Side-chain requirements for a minibinder against a RelE/ParE family toxin

The target is a RelE/ParE family toxin from a bacterial type II toxin-antitoxin system.

Target sequence: MRVFLNKWFCRWTKDERVPAATIWAVAEEVVAGNVEADLGGLLFKKRIPRQGEGKRSGYRVLVGFQKQGSNRVVFLYAFSKNQQANITTKERKALQLVAQAFLEATSEQLGQLLLKKEYMEIFENERDS

Starting minibinder, 63 residues: EEEEETEREKEIFEIVVSAMSFAISQGMPPSKFAKAFKSEKELEDFLKKKNSFSALMKKLESV

Modelled complex:
């Protein structure tokens, strides 16, 4: 399993103080099929608990994954259910395009995305990065 | 009331445009997006003209 954050999501985790270990654990659940919703188009919705909030006030993250692909998990977007409505059909379709483009990237293209810092790879133990 | 793009739509617009700009530069855009934008220059011009998420999704529907 390899885990990636796009540039927007990476900034969001820093702003909201979401540890990399939490993101890794969510990726493991997605690979295991433990998701809040399968949105189709390689896109999944998963809940992240917000510290000090009830279970209904956590974050939702939008994650790209393909079971029979390169075993990549990509985190694309996040929102808080207390502050924002669920994503719209247009927003879902847009994120599905992003997920598809990333998951279909060759190893060389992925290397370029990381080099240009459009995406960041995380690891189960940040010391191993 | 006037329809304004939400902050979420602006954020997702930025995400989509960045991902598709890279894909076009590598010659591997999703087929629907490739039909909507023929070159990096067309995409750059689209960005610079203060286009919106709604304009992007409408452009994608036309192909």
């Amino acid at each position: 399993m390899r885990v990636f954050l796009n540039k927007w999501f990476c900034r969001w985790t820093k702003d909201e103080r979401v540890p990399a270990a939490t993101i890794w654990a969510v990726a493991e659940e997605v690979v295991a099929g433990n998701v809040e919703a399968d949105l189709g188009g390689l896109l999944f919705k998963k809940r992240i608990p917000r510290q000090g909030e009830g279970k209904r006030s956590g974050y939702r993250v939008l994650v790209g994954f393909q079971k029979q692909g390169s075993n990549r998990v990509v985190f694309l977007y996040a929102f808080s259910k207390n502050q924002q409505a669920n994503i719209t059909t247009k927003e879902r379709k847009a994120l599905q395009l992003v997920a598809q483009a990333f998951l279909e990237a060759t190893s060389e293209q992925l290397g370029q995305l990381l080099l240009k810092k459009e995406y960041m790879e995380i690891f189960e133990n940040e010391r191993d990065s | 009331e006037e329809e304004e793009e939400t902050e979420r739509e602006k954020e997702i617009f930025e995400i989509v445009v960045s991902a598709m700009s890279f894909a076009i530069s590598q010659g591997m855009p999703p087929s629907k997006f490739a039909k909507a934008f023929k070159s990096e220059k067309e995409l750059e011009d689209f960005l610079k003209k203060k286009n919106s998420f709604s304009a992007l999704m409408k452009k994608l529907e036309s192909v």

The site centres on a target helix with charged K90 and E91 at one end, followed by nonpolar A94, L95 and V98. Target W8 and Y77 lie alongside, with Q109, Q112 and L113 farther along. The binder lays its first helix across this surface, while its fourth helix contributes F53 and M57. All structures and outcomes here are computational predictions, untested by experiment. Each candidate is made from the working design, the best so far, and compared with it.

1. I12L+F22V leaves predicted binding about the same. Binder L12 meets target Y77, E91 and L95 just as isoleucine does, suggesting that either shape fits. Farther along the first helix, V22 keeps target L113 but exchanges Q109 and Q112 for E118. The starting sequence remains the working design.

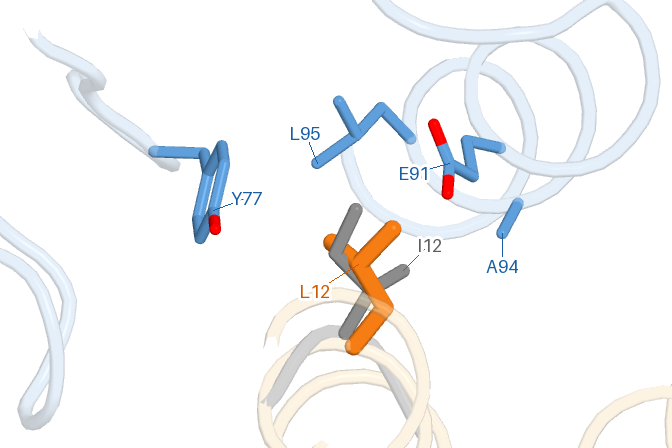
I12L beside target Y77, E91, A94 and L95, with the old side chain gray, the new one orange and target residues blue. Dashes in these pictures mark polar contacts in a single prediction; the discussion ignores those that don't recur across predictions.

2. E11H+F22N+P30N comes out ahead in the prediction and becomes the working design. Binder H11 still rests against target W8 and Y77, without glutamate's hydrogen bond to Y77. N22 trades target Q109 and Q112 for E118, and loop residue 30 stays peripheral. Elsewhere, binder K32 and F33 gain contact with target L97 and V98, respectively. No single mutation can be credited.

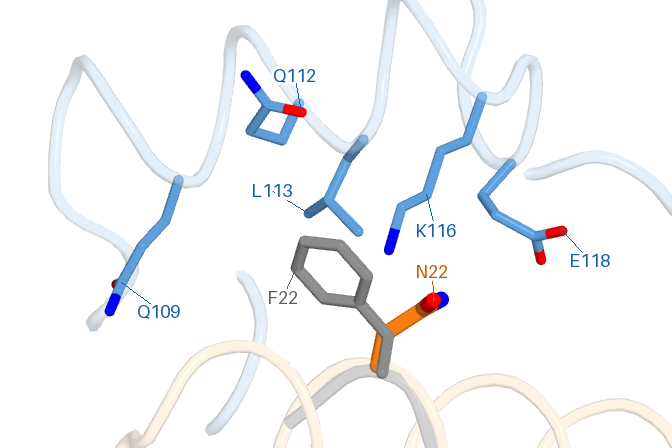
F22N with target Q109, Q112, L113, K116 and E118.

3. With I15V+V16F, predicted binding is weaker. In the first helix, I15 spans target W8, Y77 and V98, whereas the shorter valine reaches only W8. Binder F16 adds target L97 to its contact with A94. Lost packing at position 15 is a plausible cost, though the bulkier neighbour may also contribute.

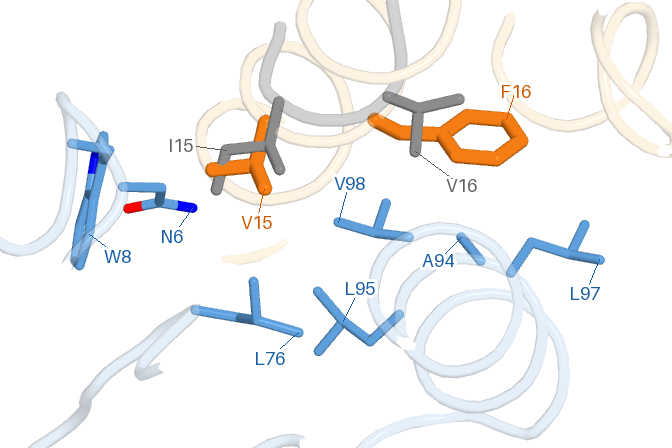
I15V+V16F near target W8, A94, L95, L97 and V98.

4. Q26L+S31T is more likely to bind, by the model, and both mutations are carried forward. At the end of the first helix, L26 retains the packing and backbone hydrogen bond with target Q109 and adds Q112 and L113. Loop residue T31 settles against target A101, which serine only grazes. Both add nonpolar surface, which probably suits these exposed helix faces.

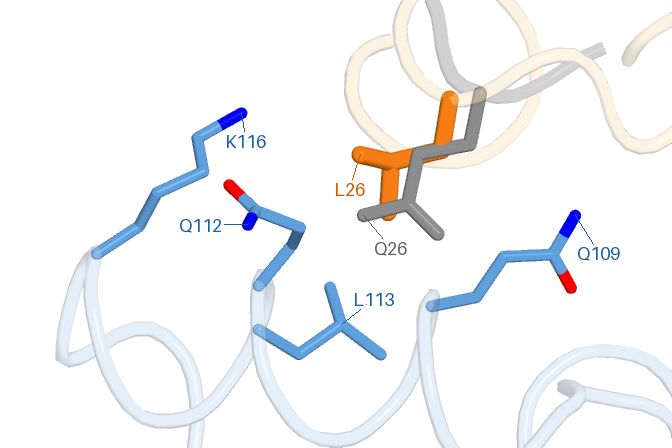
Q26L with target Q109, Q112, L113 and K116.

5. T31H+F53K falls far behind in the prediction. Binder F53 lies against target K90, E91 and A94, but lysine holds no lasting contact, perhaps because it brings a positive charge toward K90. H31 gains hydrogen bonds to the target backbone at L97 and A101, so additional contacts alone do not ensure a better design.

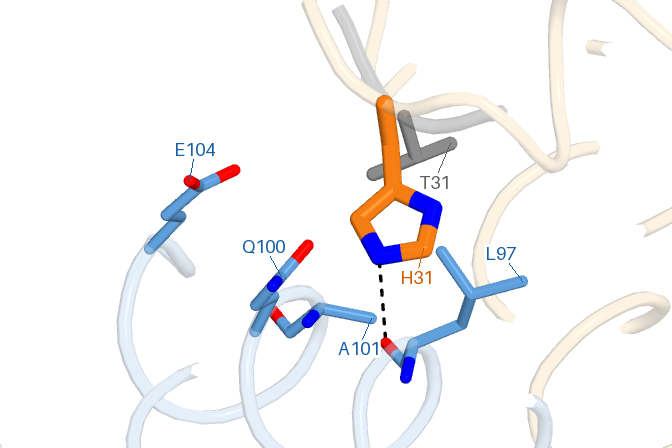
T31H beside target L97, Q100, A101 and E104.

6. The predicted effect of E9S+L26G+M57I is strongly negative. Glycine removes the side chain covering target Q109, Q112 and L113, while binder I57 keeps target A94 but loses K90 and K93. Binder S9 hydrogen-bonds to target E91 and gives up a salt bridge to K90. Thinner packing at two separate patches may explain the drop.

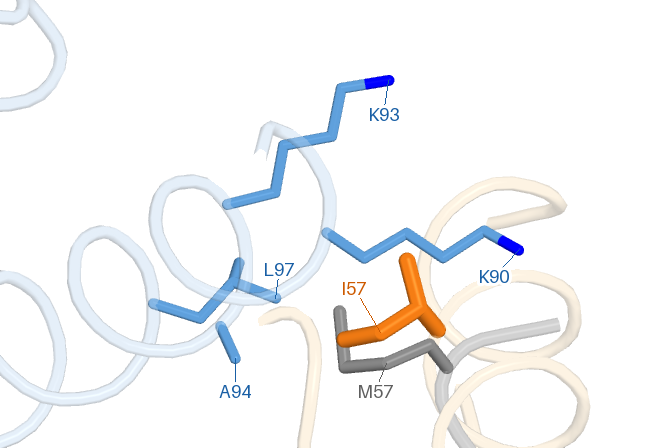
M57I facing target K90, K93, A94 and L97.

7. L26R+L60M is less likely to bind, by the model. Binder R26 leaves target Q109 and Q112 and lies against L113 and K116, where like charges may be unfavourable. In the fourth helix, M60 preserves the contact with target L97, but neighbouring E61 loses its salt bridge to target K93.

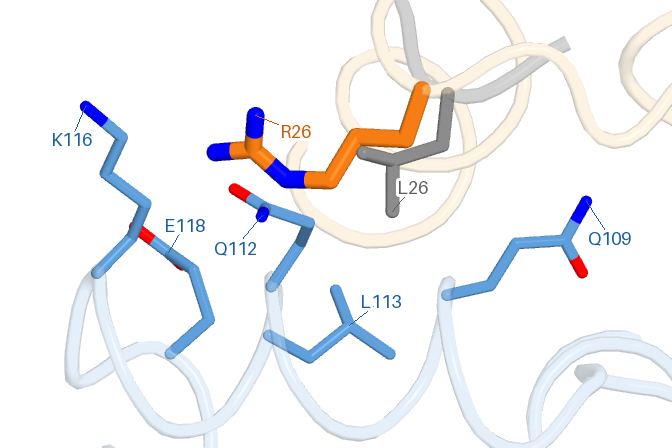
L26R with target Q109, Q112, L113, K116 and E118.

8. L26F+T31R weakens predicted binding. The ring at binder position 26 keeps the backbone hydrogen bond to target Q109 but shifts its packing from Q109 to K116. R31 loses threonine's hold on target A101, and binder F33 parts from target V98. Either larger side chain could be disturbing the local fit.

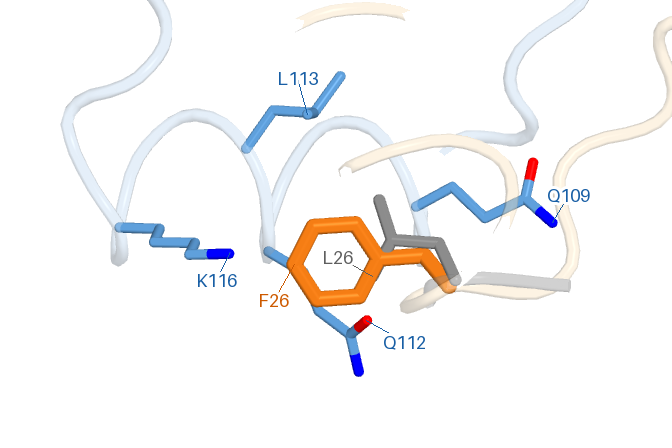
L26F among target Q109, Q112, L113 and K116.

9. R8E+E9H comes out about level in the prediction and is not adopted. Early in the first helix, R8 forms a salt bridge with target E91 and hydrogen bonds to Q84 and the backbone of A85 and N86; glutamate loses them all. Binder H9 gives up the salt bridge to target K90 but replaces a like-charge approach to E91 with a hydrogen bond. This may compensate, or the arginine network may matter less than it appears to.

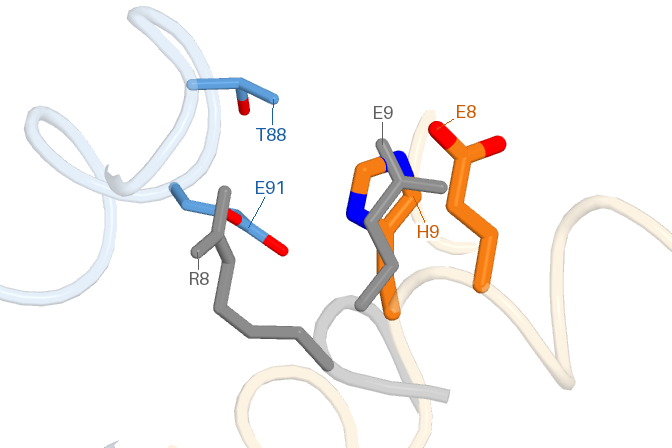
R8E+E9H near target T88 and E91, with the old binder superimposed on the new pose.

10. R8T+F53L makes little difference to predicted binding, so the working design stands. Binder T8 lacks the salt bridge to target E91 but hydrogen-bonds to Y77 and Q84. L53 keeps target K90 and E91 while losing A94. Unlike lysine, leucine stays in contact, suggesting that a nonpolar side chain can serve here without a ring.

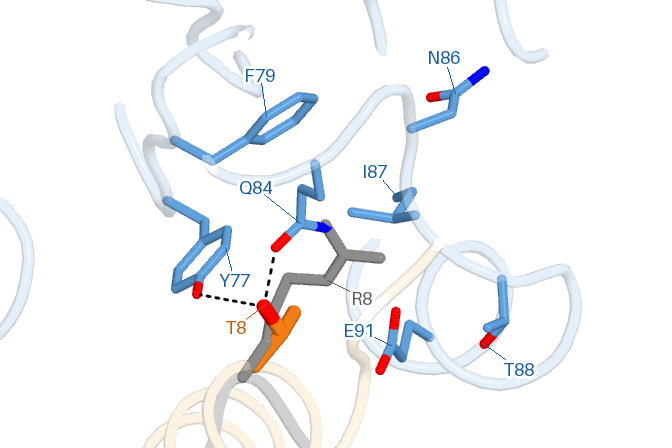
R8T with target Y77, Q84, N86, I87 and E91.

11. For M28T+E61Q, the predicted effect is negative. Binder loop residue M28 reaches target A101, A105 and Q109, whereas threonine merely brushes Q109. In the fourth helix, neutral Q61 cannot maintain the salt bridge to target K93. Either loss could account for the result.

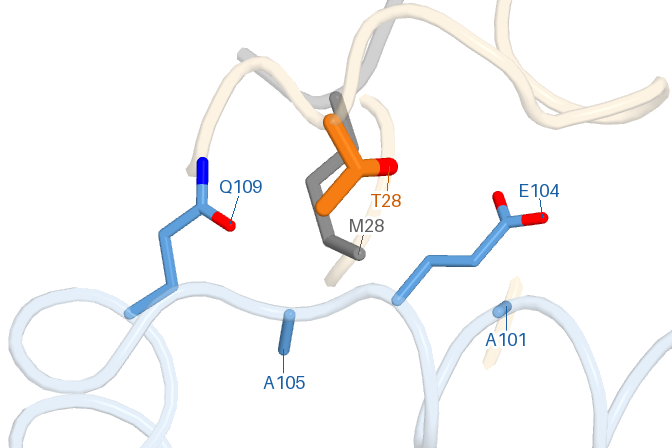
M28T near target A101, E104, A105 and Q109.

12. L26V+M28H comes out behind in the prediction. Binder V26 touches the same target residues as leucine but loses the backbone hydrogen bond to Q109. H28 lies against target E104, A105 and Q109 and hydrogen-bonds to the A101 backbone. Much contact survives, so the cause is uncertain; the more flexible leucine and methionine may simply fit better.

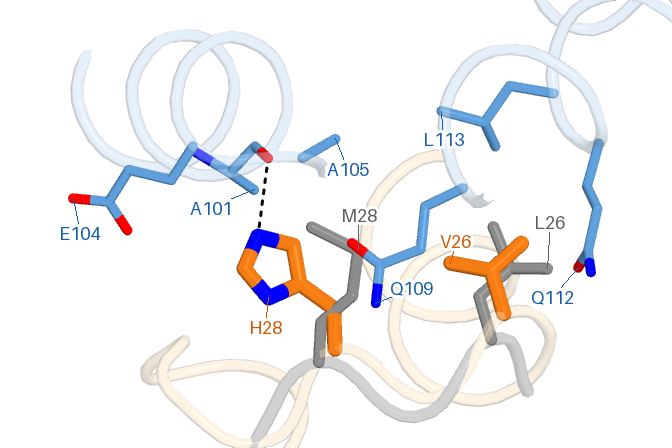
L26V+M28H with target A101, E104, A105, Q109, Q112 and L113.

13. L26Y+K32M+F53Q is much less likely to bind, by the model. Binder Q53, like lysine earlier, disengages from target K90, E91 and A94. Y26 exchanges target Q109 for K116, while M32 in the second helix keeps target L97. The parallel with candidate 5 points to polarity at position 53, without isolating it.

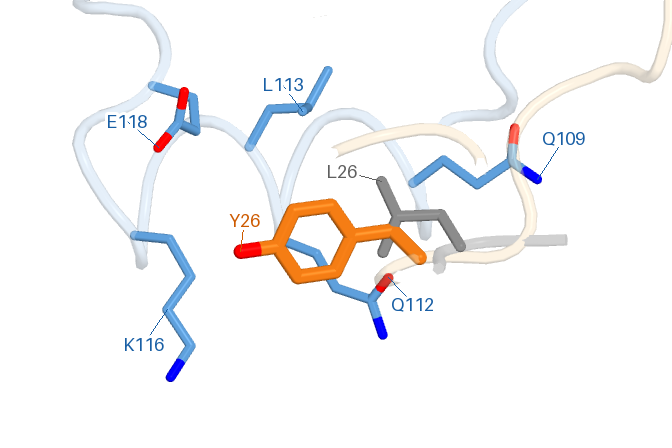
L26Y beside target Q109, Q112, L113, K116 and E118.

14. With E5M+P29K, predicted binding is stronger, and this becomes the working design. Neither binder loop position makes a sustained target contact before or after mutation, and binder G27 loses a backbone hydrogen bond to target Q109. The contacts do not explain the gain.

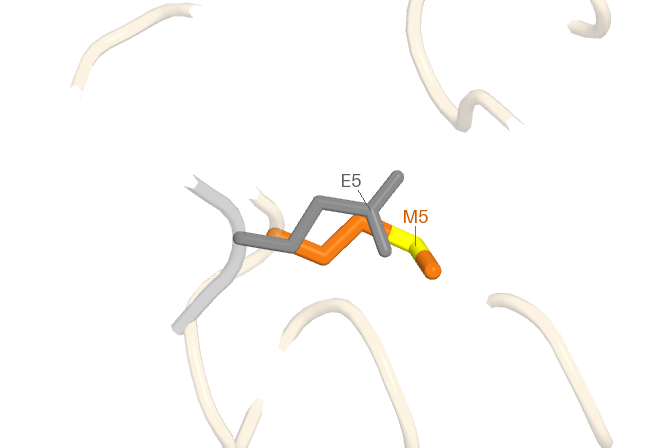
E5M, with no target residue near enough to be drawn.

15. The predicted effect of R8Y+H11F+E61Q is roughly neutral, and none is retained. Binder Y8 replaces the arginine network with contacts to target Q83 and Q84, while F11 rests on target W8 and Y77 as histidine does. Q61 again loses the salt bridge to target K93. Tolerance of that loss here hints that M28T is the costlier mutation in candidate 11.

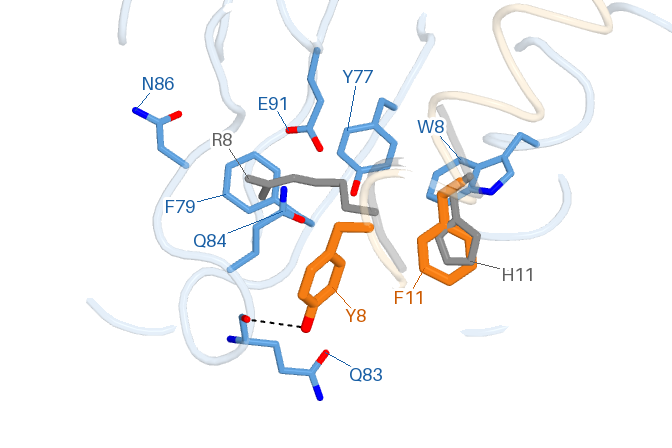
R8Y+H11F with target W8, Y77, Q83, Q84 and E91.

16. I15W+K32L makes predicted binding much weaker. Binder W15 keeps target V98 but leaves W8 and Y77 for N6, whereas L32 maintains the contact with target L97. The indole is probably too large for the space that isoleucine fills, although an effect of K32L cannot be excluded.

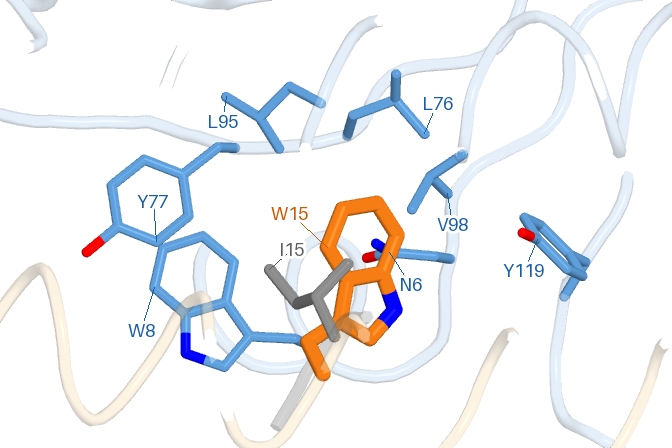
I15W among target N6, W8, L76, Y77, L95 and V98.

17. M20A+F53L comes out ahead in the prediction, and both mutations are kept. Position 20 in the binder's first helix has no persistent target contact in either form. L53 retains only target K90, which binder M57 now ceases to touch. These reduced contacts do not account for the improvement. Since F53L also appears in a neutral candidate, M20A may help within the binder's fold, but the backgrounds differ.

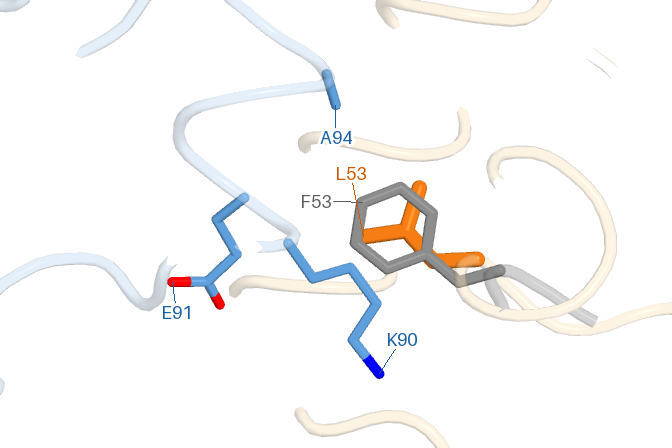
F53L facing target K90, E91 and A94.

Candidate 17 is the best design overall and, by the model, is far more likely to bind than the start, with a confidently predicted interface. It carries E5M+E11H+M20A+F22N+Q26L+P29K+P30N+S31T+F53L.

Final sequence: EEEEMTEREKHIFEIVVSAASNAISLGMKNTKFAKAFKSEKELEDFLKKKNSLSALMKKLESV

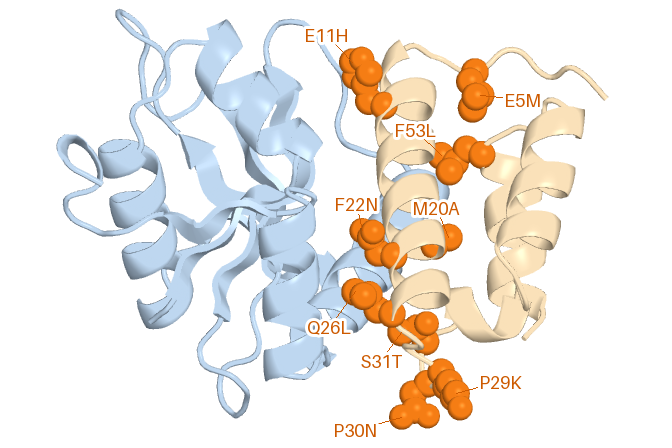
The final complex, with the target pale blue, the binder pale orange and side chains that differ from the start as orange spheres.

The predictions favor a binder with nonpolar side chains of closely matched size, although every positional preference is inferred from combined mutations. At the centre, binder position 12 accepts isoleucine or leucine against target Y77 and L95, and position 15 does best with isoleucine between target W8, Y77 and V98, flanked by the small binder residues V16 and A19. Farther along, the model prefers leucine at 26 against target Q112 and L113, methionine at 28 against target A105 and Q109, and threonine at 31 against target A101. Binder K32, F33 and L60 cover target L97. On the fourth helix, leucine or phenylalanine at 53 and methionine at 57 suit the target surface around K90, K93 and A94, plausibly because lysine offers a hydrocarbon stem as well as a charge.

The polar contacts appear more negotiable. Binder position 8 tolerates several replacements despite arginine's extensive hydrogen bonding, position 11 accommodates histidine or phenylalanine against the target's aromatic pair, and position 22 needs no ring, with asparagine hydrogen-bonding to target E118. The predictions argue against shrinking or greatly enlarging binder residue 15, replacing L26 with smaller, aromatic or positively charged residues, and placing polar side chains at positions 28 or 53.